# Steering a nanobody onto redox-active disulfide protein 2

## The starting design and how it sits

The target is redox-active disulfide protein 2, a bacterial protein, and the sequence shown may be one domain of it. The binder is a nanobody, numbered sequentially from its first residue. Structures and binding outcomes alike are computed from modelled complexes; nothing here is measured.

Target sequence: MQIQVLGSGCPTCKKLFELTKQAVAELDLKTEVEYVTDVSKIIEMSVMSSPVLAIDGKPVLLGFLPDIEKIKSILSSGKKTEVKPSKCCCGGKC

Starting design: DVQLQASGGGSVQAGGSLRLSCVASQNLSDSTDLGWYRQVPGSQRERVALIYRTIIRYAGSVEGRFTISRDNAKNSIYLQMNNLKPEDSAVYYCRAQDMRAYWGQGTQVTVSS

The two are predicted to dock like this:
Amino acid sequence: MQIQVLGSGCPTCKKLFELTKQAVAELDLKTEVEYVTDVSKIIEMSVMSSPVLAIDGKPVLLGFLPDIEKIKSILSSGKKTEVKPSKCCCGGKC
Amino acid sequence: DVQLQASGGGSVQAGGSLRLSCVASQNLSDSTDLGWYRQVPGSQRERVALIYRTIIRYAGSVEGRFTISRDNAKNSIYLQMNNLKPEDSAVYYCRAQDMRAYWGQGTQVTVSS
């Protein structure tokens, strides 16, 4: 599993990187988190937003700062976990 | 750039102890993750210990025998290795990462049976 945070070095990008390292450590994953500033990589993933969390070269979070539980959920599945919107917490009560 | 200087390796008989040290050339922030890795020739480098803020993790093969620690005043991280076994013989590397990852040059640990 390859975990990358892509960004321009802004405070939000740095915070995502720190939260991602925290999540990886808390889950005891044996991989390192890479911070990538290469604009060509961002364009290659067909994203126009930063920061980006990417797993195995595919973006899974774009342009916002999630809480750590969201990051841990994505990482713990061991695959891309684009959470299905149809799993609404509001089955009559959102 | 951060430079890391690892030391403390050597030869020891099985059951013995060694303490590895790694000194950084610059202050390490609390957002820097720190670790010890080892590599046997012909194998991939493996992580044996990690410390990140209050989180400490060990490889299963060393848990209970190795202890990672840091001393922020000395910009240093340590690996206390107890009850050493011949299979612990390797080159040990320290690693520090904030935005970039930095590696020490390695220190040889040899455990004779």

The nanobody lies across a target helix (K14 to E26) and the loop after it (D28 to V33). In CDR1, binder S31 and D33 sit near the target's E18 and K21. In CDR2, binder Y52, R53, I55 and R57 run along the helix, while L50 rests on A25 of the target. In CDR3, binder Q97 and M99 reach the target's F17, and M99 also meets Y35. Framework residues Y37 and R47 face the loop.

Each step below tries one or two substitutions on the running best, which at first is this starting design.

## CDR1 and CDR2 over the helix, CDR3 near K21

How do D to T at position 33 and R to Y at position 53 look for binding? In the running best, binder D33 forms a salt bridge with the target's K21, and binder R53 forms one with E18 plus a hydrogen bond to Q22. The prediction is poor: binding gets worse, and the running best stays. The variant's modelled pose is too uncertain to read contacts from. Neither new side chain carries a charge, so both salt bridges are gone, which may contribute, but the two changes cannot be told apart.

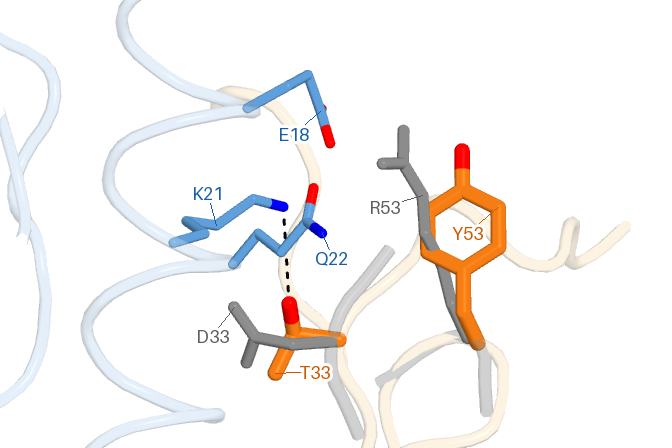
Close-up of D33T and R53Y with target residues E18, K21 and Q22; the old side chains are gray, the new ones orange and the target's residues blue. Each close-up shows one of several predicted models, with close polar atoms joined by dashes; the discussion ignores those that don't recur across predictions.

Does D to H at position 98 favour or disfavour binding to the target? Binder D98, in CDR3, only just reaches F17 and K21 of the target. It is predicted to do neither, so the running best is kept. H98 gains a hydrogen bond to the target's K21, but through its backbone. The original side chain was doing little here, which probably explains why replacing it changes little.

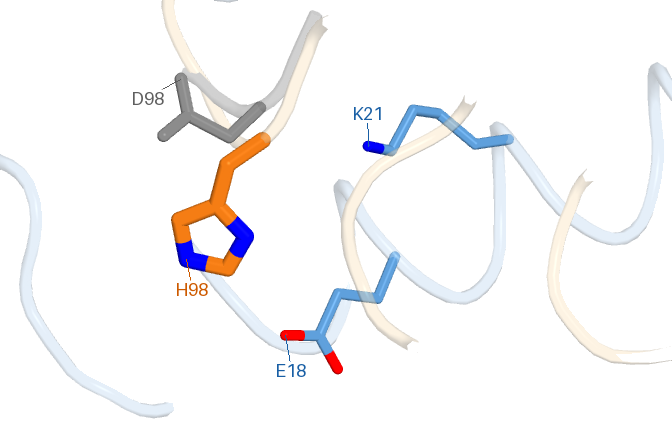
Close-up of D98H with target residues E18 and K21.

What is the likely effect of D to Q at position 33 together with M to L at position 99? Binder D33 holds its salt bridge to the target's K21, and binder M99 packs against F17 and Y35. Likely no real change, by prediction, and the running best stands. Q33 has only slight contact with target K21 and E32, while L99 keeps M99's contacts and adds K14. Elsewhere, binder R95 gains a salt bridge to E32 and D98 a backbone hydrogen bond to K21, though L50 loses A25. The gains may offset the lost salt bridge.

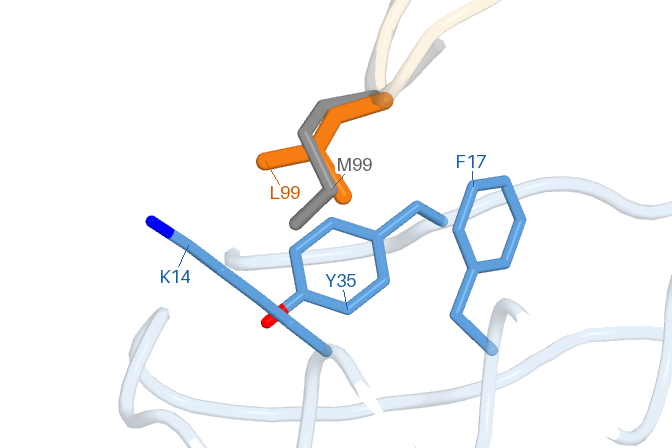
Close-up of M99L with target residues K14, F17 and Y35.

## Along CDR2 and out to the CDR3 tip

Is the variant with R to H at position 53 and Y to I at position 58 an improvement over the running best? Binder R53 pairs with the target's E18 and Q22; binder Y58, also in CDR2, comes only marginally near K30. No, it is predicted to be a large step backward, and it is not carried forward. No reliable pose emerges for either new residue, so the contacts cannot explain the drop or divide it between the two.

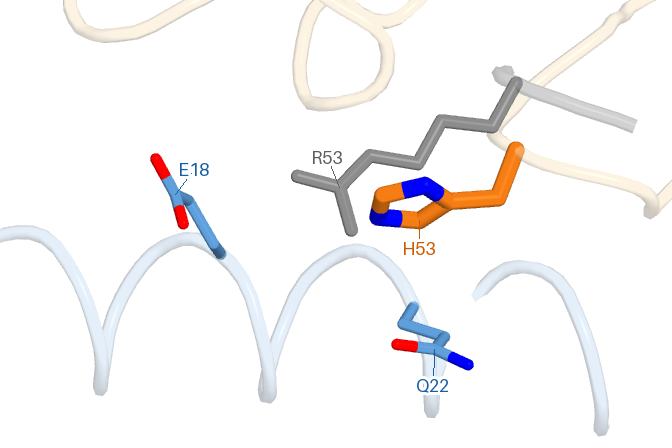
Close-up of R53H with target residues E18 and Q22.

True or false: I to A at position 55 with D to N at position 98 strengthens binding to the target. Binder I55 packs against A25 and E26 of the target, and D98 has only light contact with F17 and K21. False; binding is predicted to be far weaker, and the running best remains. The modelled pose is again unreliable. Alanine is smaller than isoleucine and offers less surface for packing, a possible reason, though this step does not isolate it.

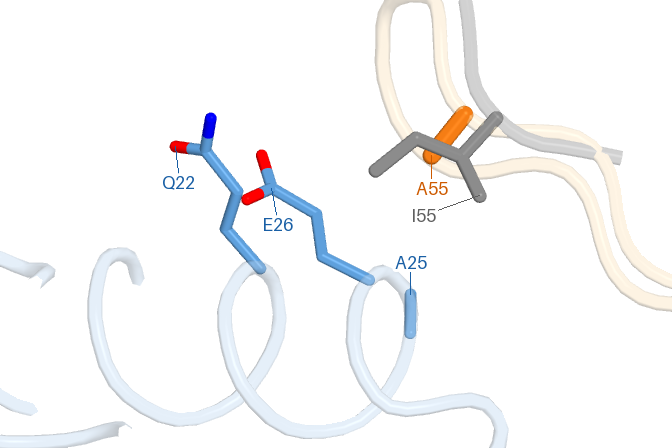
Close-up of I55A with target residues Q22, A25 and E26.

Do R to Y at position 53 and M to F at position 99 improve or worsen binding to the target? Here binder R53 gives up its pairing with target E18 and Q22, and binder M99 its packing on F17 and Y35. They worsen it, and by a wide margin in the prediction, so the running best is unchanged. Without a trustworthy pose, the contacts offer no explanation. Tyrosine at 53 has now come with a predicted loss twice, each time alongside another substitution.

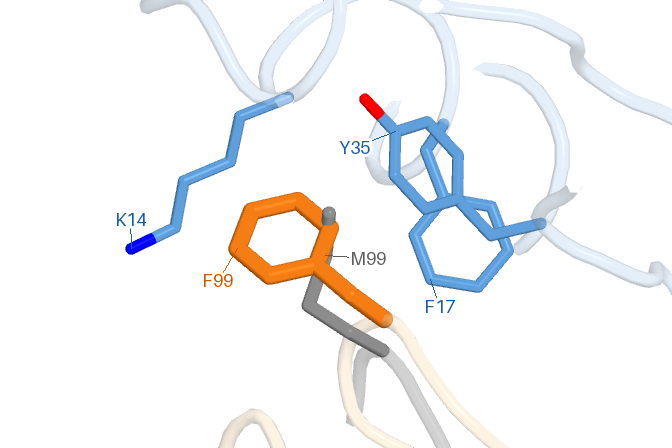
Close-up of M99F with target residues K14, F17 and Y35.

How does M to Y at position 99 look for binding, on its own? Binder M99 packs against the target's F17 and Y35. Unremarkable, with predicted binding unchanged and the running best kept. Y99 holds both contacts, adds K14 and forms a hydrogen bond to the target's E18; binder D98 also gains a backbone hydrogen bond to K21. Tyrosine's ring can pack and its hydroxyl can bond, which may be why it is tolerated, yet the extra contacts bring no predicted gain.

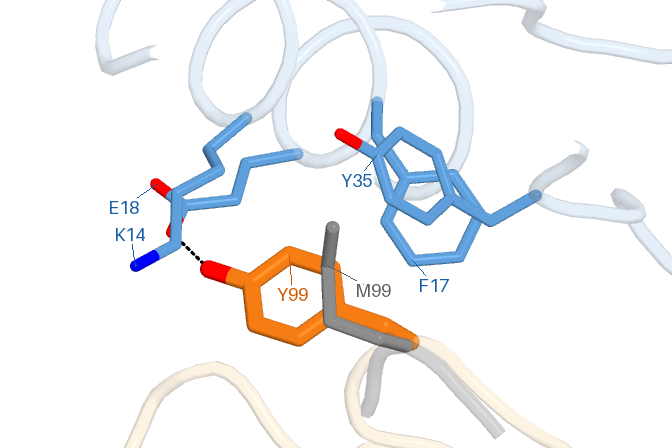
Close-up of M99Y with target residues K14, F17, E18 and Y35.

## CDR1 between helix and loop, and its CDR3 neighbour

Do S to N at position 31 and D to W at position 33 favour or disfavour binding to the target? Binder S31 packs against the target's E18 and makes a backbone hydrogen bond to K21, while binder D33 has its salt bridge to K21. Together they are predicted to favour binding strongly, and both are carried forward into a new running best. N31 hydrogen-bonds to E18 and keeps the backbone bond to K21. W33 packs on target K21, V24, A25 and E32, and hydrogen-bonds to E32. Binder R47 now has a salt bridge to E32 and a hydrogen bond to the backbone of T31. Tryptophan's large ring system probably helps by covering more of the target than aspartate could, but the pair is not separated.

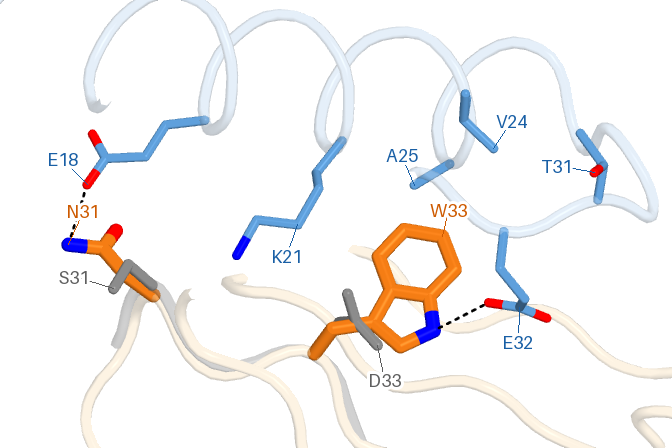
Close-up of S31N and D33W with target residues E18, K21, V24, A25, T31 and E32.

What is the likely effect of D to E at position 98? In the new running best, binder D98 makes a backbone hydrogen bond to the target's K21. Likely a gain in binding, according to the prediction, and E98 is carried forward. That backbone bond remains, and binder Q97 regains one of its own to K21. Glutamate keeps the negative charge on a longer side chain, but the listed contacts only partly account for the gain.

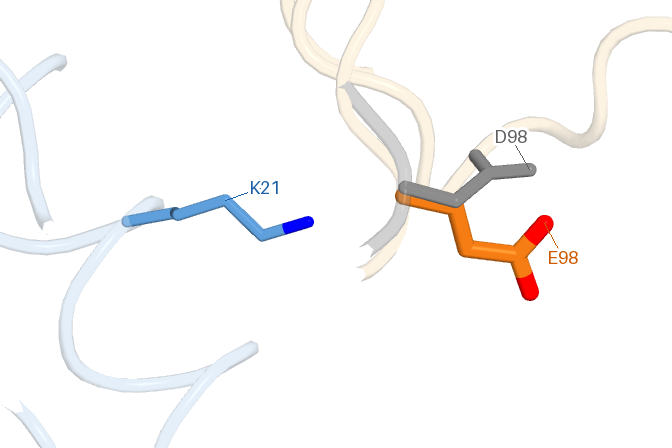
Close-up of D98E with target residue K21.

## CDR2 and CDR3 around F17 and Q22

Is the variant with R to Q at position 53 and M to Y at position 99 an improvement over the running best? Binder R53 still pairs with target E18 and Q22, and binder M99 now packs on K14, F17 and Y35. No, it is predicted to be on par, and the running best stays. Q53 has only a faint contact with Q22, while Y99 keeps M99's packing and adds a hydrogen bond to E18. That new bond may make up for the lost salt bridge to the same target residue.

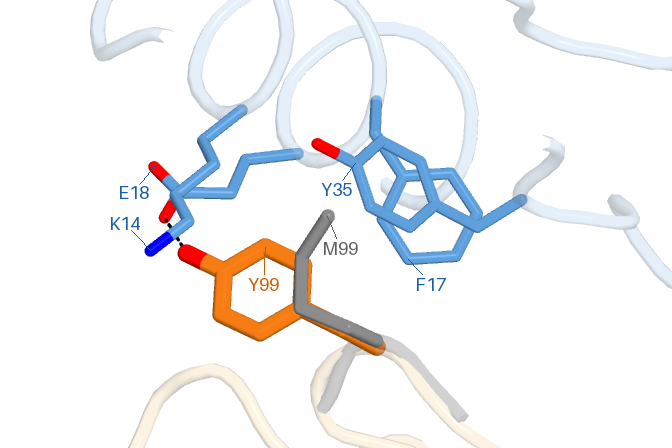
Close-up of M99Y, from the step that also carries R53Q, with target residues K14, F17, E18 and Y35.

True or false: M to Y at position 99, now alone on this background, strengthens binding to the target. Binder M99 packs against target K14, F17 and Y35. False; predicted binding is essentially unchanged, and M99 stays in the running best. Y99 keeps all three contacts and adds the hydrogen bond to E18. Both side chains can pack against nonpolar and aromatic neighbours, which probably makes them interchangeable here.

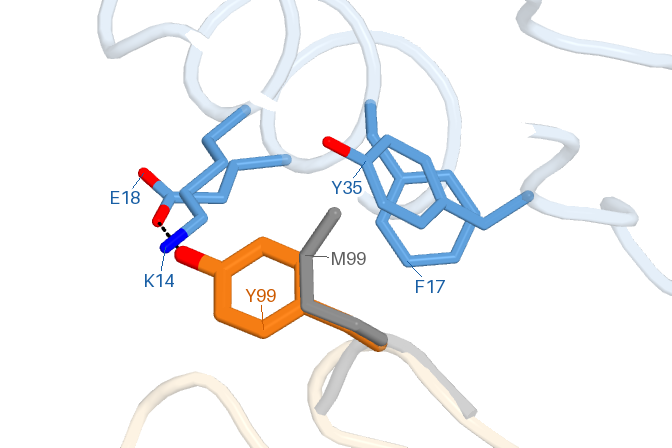
Close-up of M99Y as a single substitution, with target residues K14, F17, E18 and Y35.

Does I to T at position 55 improve or worsen binding to the target? Binder I55 packs on the target's A25 and E26. Neither; it looks neutral in the prediction, and the running best is kept. T55 holds that packing and gains a hydrogen bond to Q22, while binder R53 loses its own bond to Q22. One polar contact seems to replace another.

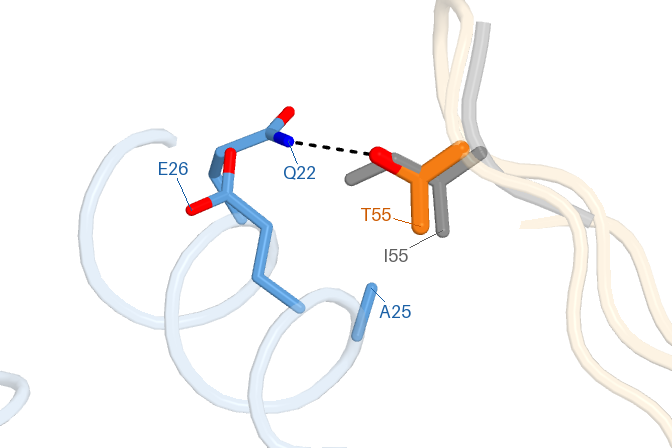
Close-up of I55T with target residues Q22, A25 and E26.

How does Y to R at position 52 look for binding? Binder Y52 packs on the target's K21, Q22 and A25, and its side chain hydrogen-bonds to the backbone of E18. Poor; binding is predicted to deteriorate badly, so Y52 stays. R52 has no dependable modelled pose. The loss of the aromatic ring, which packs on three target residues, is a likely reason.

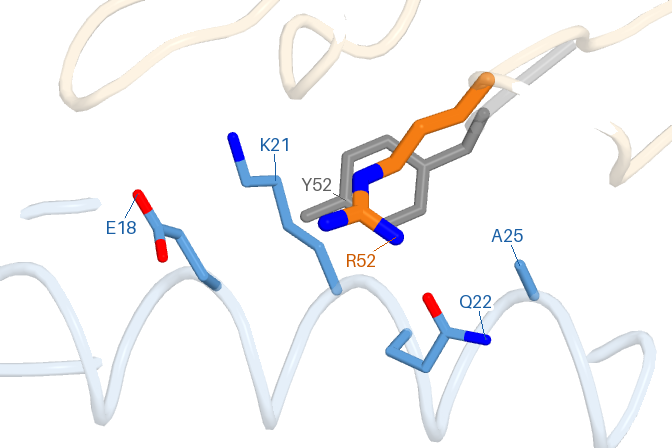
Close-up of Y52R, with the variant laid onto the earlier design's pose, and target residues E18, K21, Q22 and A25.

## CDR1 to CDR3, across the whole face

Do W to L at position 33 and M to E at position 99 favour or disfavour binding to the target? Binder W33 packs on target K21, V24 and E32 and hydrogen-bonds to E32; binder M99 packs on K14, F17 and Y35. They are predicted to disfavour it strongly, and the running best holds. L33 keeps only K21, and E99 only Y35. Binder R47 swaps its contacts with T31 and E32 for a salt bridge to D28, and Q97 loses its backbone bond to K21. Leucine is smaller than tryptophan and cannot hydrogen-bond through its side chain, which may contribute, but M99E changes at the same time.

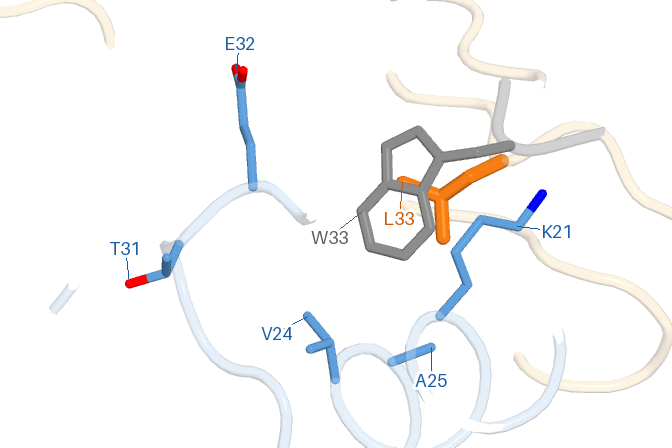
Close-up of W33L with target residues K21, V24, A25, T31 and E32.

What is the likely effect of N to S at position 31 with W to L at position 33? Binder N31 contacts the target's E18 through packing and a hydrogen bond, and K21 through its backbone; W33 has the contacts just described. Likely a loss in binding, plain in the prediction, and neither substitution is kept. S31 retains only the backbone bond, and L33 again packs only on K21. Binder R47 again turns to D28, and R53 loses Q22, though Y52 gains a hydrogen bond to E18. The smaller side chains probably cover less of the target, with the shares of the loss unresolved.

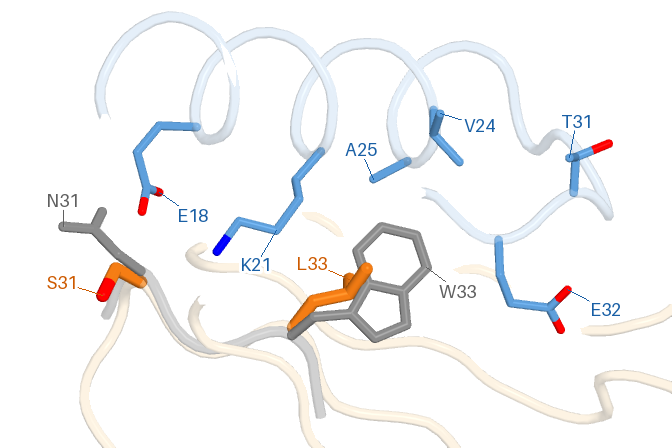
Close-up of N31S and W33L with target residues E18, K21, V24, A25, T31 and E32.

Is the variant with Y to Q at position 52 an improvement over the running best? Binder Y52 packs on target K21, Q22 and A25 and hydrogen-bonds to the backbone of E18. No, the prediction is a large step backward, and Y52 stays again. No firm pose is available for Q52. Glutamine is polar but, like arginine, has no aromatic ring, so the ring's absence is a reason that fits both substitutions.

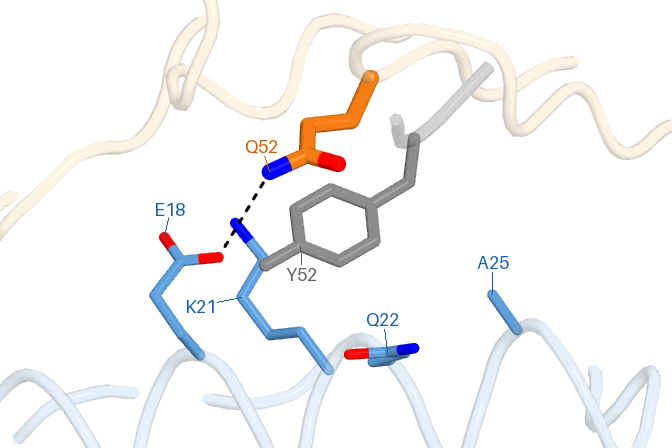
Close-up of Y52Q with target residues E18, K21, Q22 and A25.

True or false: N to Y at position 31 with I to A at position 55 strengthens binding to the target. Binder N31 contacts target E18 and K21, and binder I55 packs on A25 and E26. False; binding is predicted to be much weaker, and the running best stands. Neither new residue keeps a steady contact with the target. Binder T32 picks up hydrogen bonds to E18 and K21, and Y52 one to E18, but R53 loses Q22, R57 its packing on D28, and Q97 its backbone bond to K21. Alanine's small size may again leave too little to pack, though the tyrosine could matter as much.

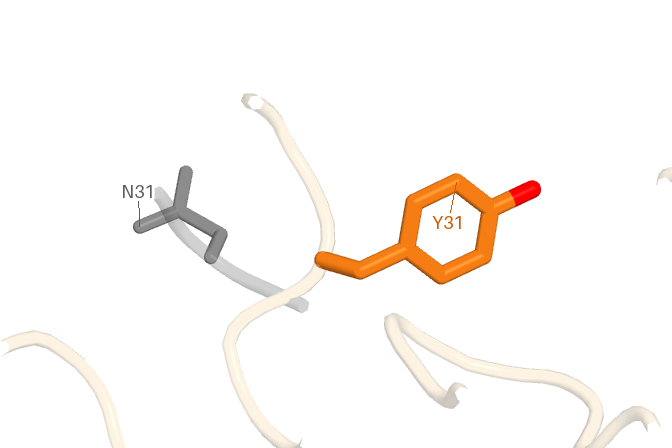
Close-up of N31Y, with the old binder laid onto the new pose; no target residue is close enough to be drawn.

## The final design

The overall best carries three substitutions relative to the start: S31N, D33W and D98E. It is predicted to bind far better than the starting design, and its modelled interface is moderately confident.

Final design: DVQLQASGGGSVQAGGSLRLSCVASQNLSDNTWLGWYRQVPGSQRERVALIYRTIIRYAGSVEGRFTISRDNAKNSIYLQMNNLKPEDSAVYYCRAQEMRAYWGQGTQVTVSS

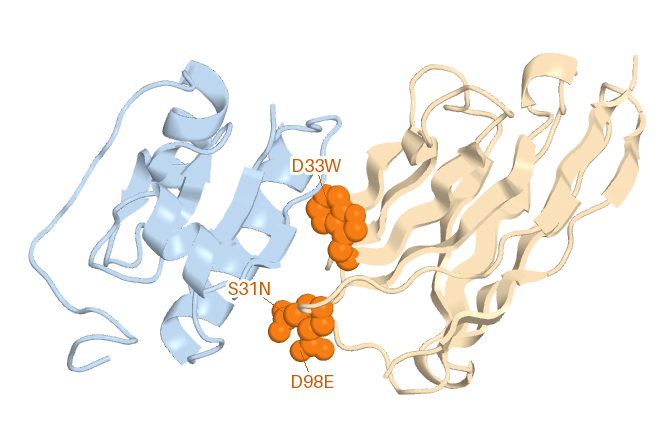
The whole final complex, with the target pale blue, the binder pale orange and the side chains that differ from the start shown as orange spheres.

## What this target wants from a binder

The predictions favor a broad aromatic side chain at binder position 33, where tryptophan spans the target's helix and E32. It arrived with N31, a small polar residue that suits E18, so the credit is shared. Leucine at 33 appears only in losing pairs.

Position 52 gives the clearest warning: tyrosine was replaced alone twice, by arginine and by glutamine, with a large predicted loss each time. Keep the aromatic ring there. At 55, isoleucine or threonine serves equally well in the predictions; alanine is best avoided, though it was only tried alongside other changes.

Position 99 wants a side chain that can pack beside F17 and Y35 of the target. Methionine and tyrosine look equivalent, and leucine was tolerated in a pair. Phenylalanine and glutamate appear only in losing pairs, so their own effects are unknown. At 98, glutamate is favored over aspartate on the improved background.

At 53, arginine pairs well with the target's E18, yet glutamine was level when combined with Y99, so the charge may not be essential. Tyrosine and histidine there came with losses, always in company. Binder R47, R57, R95 and Q97 also make contacts in the final model, but none was varied, so their importance remains untested.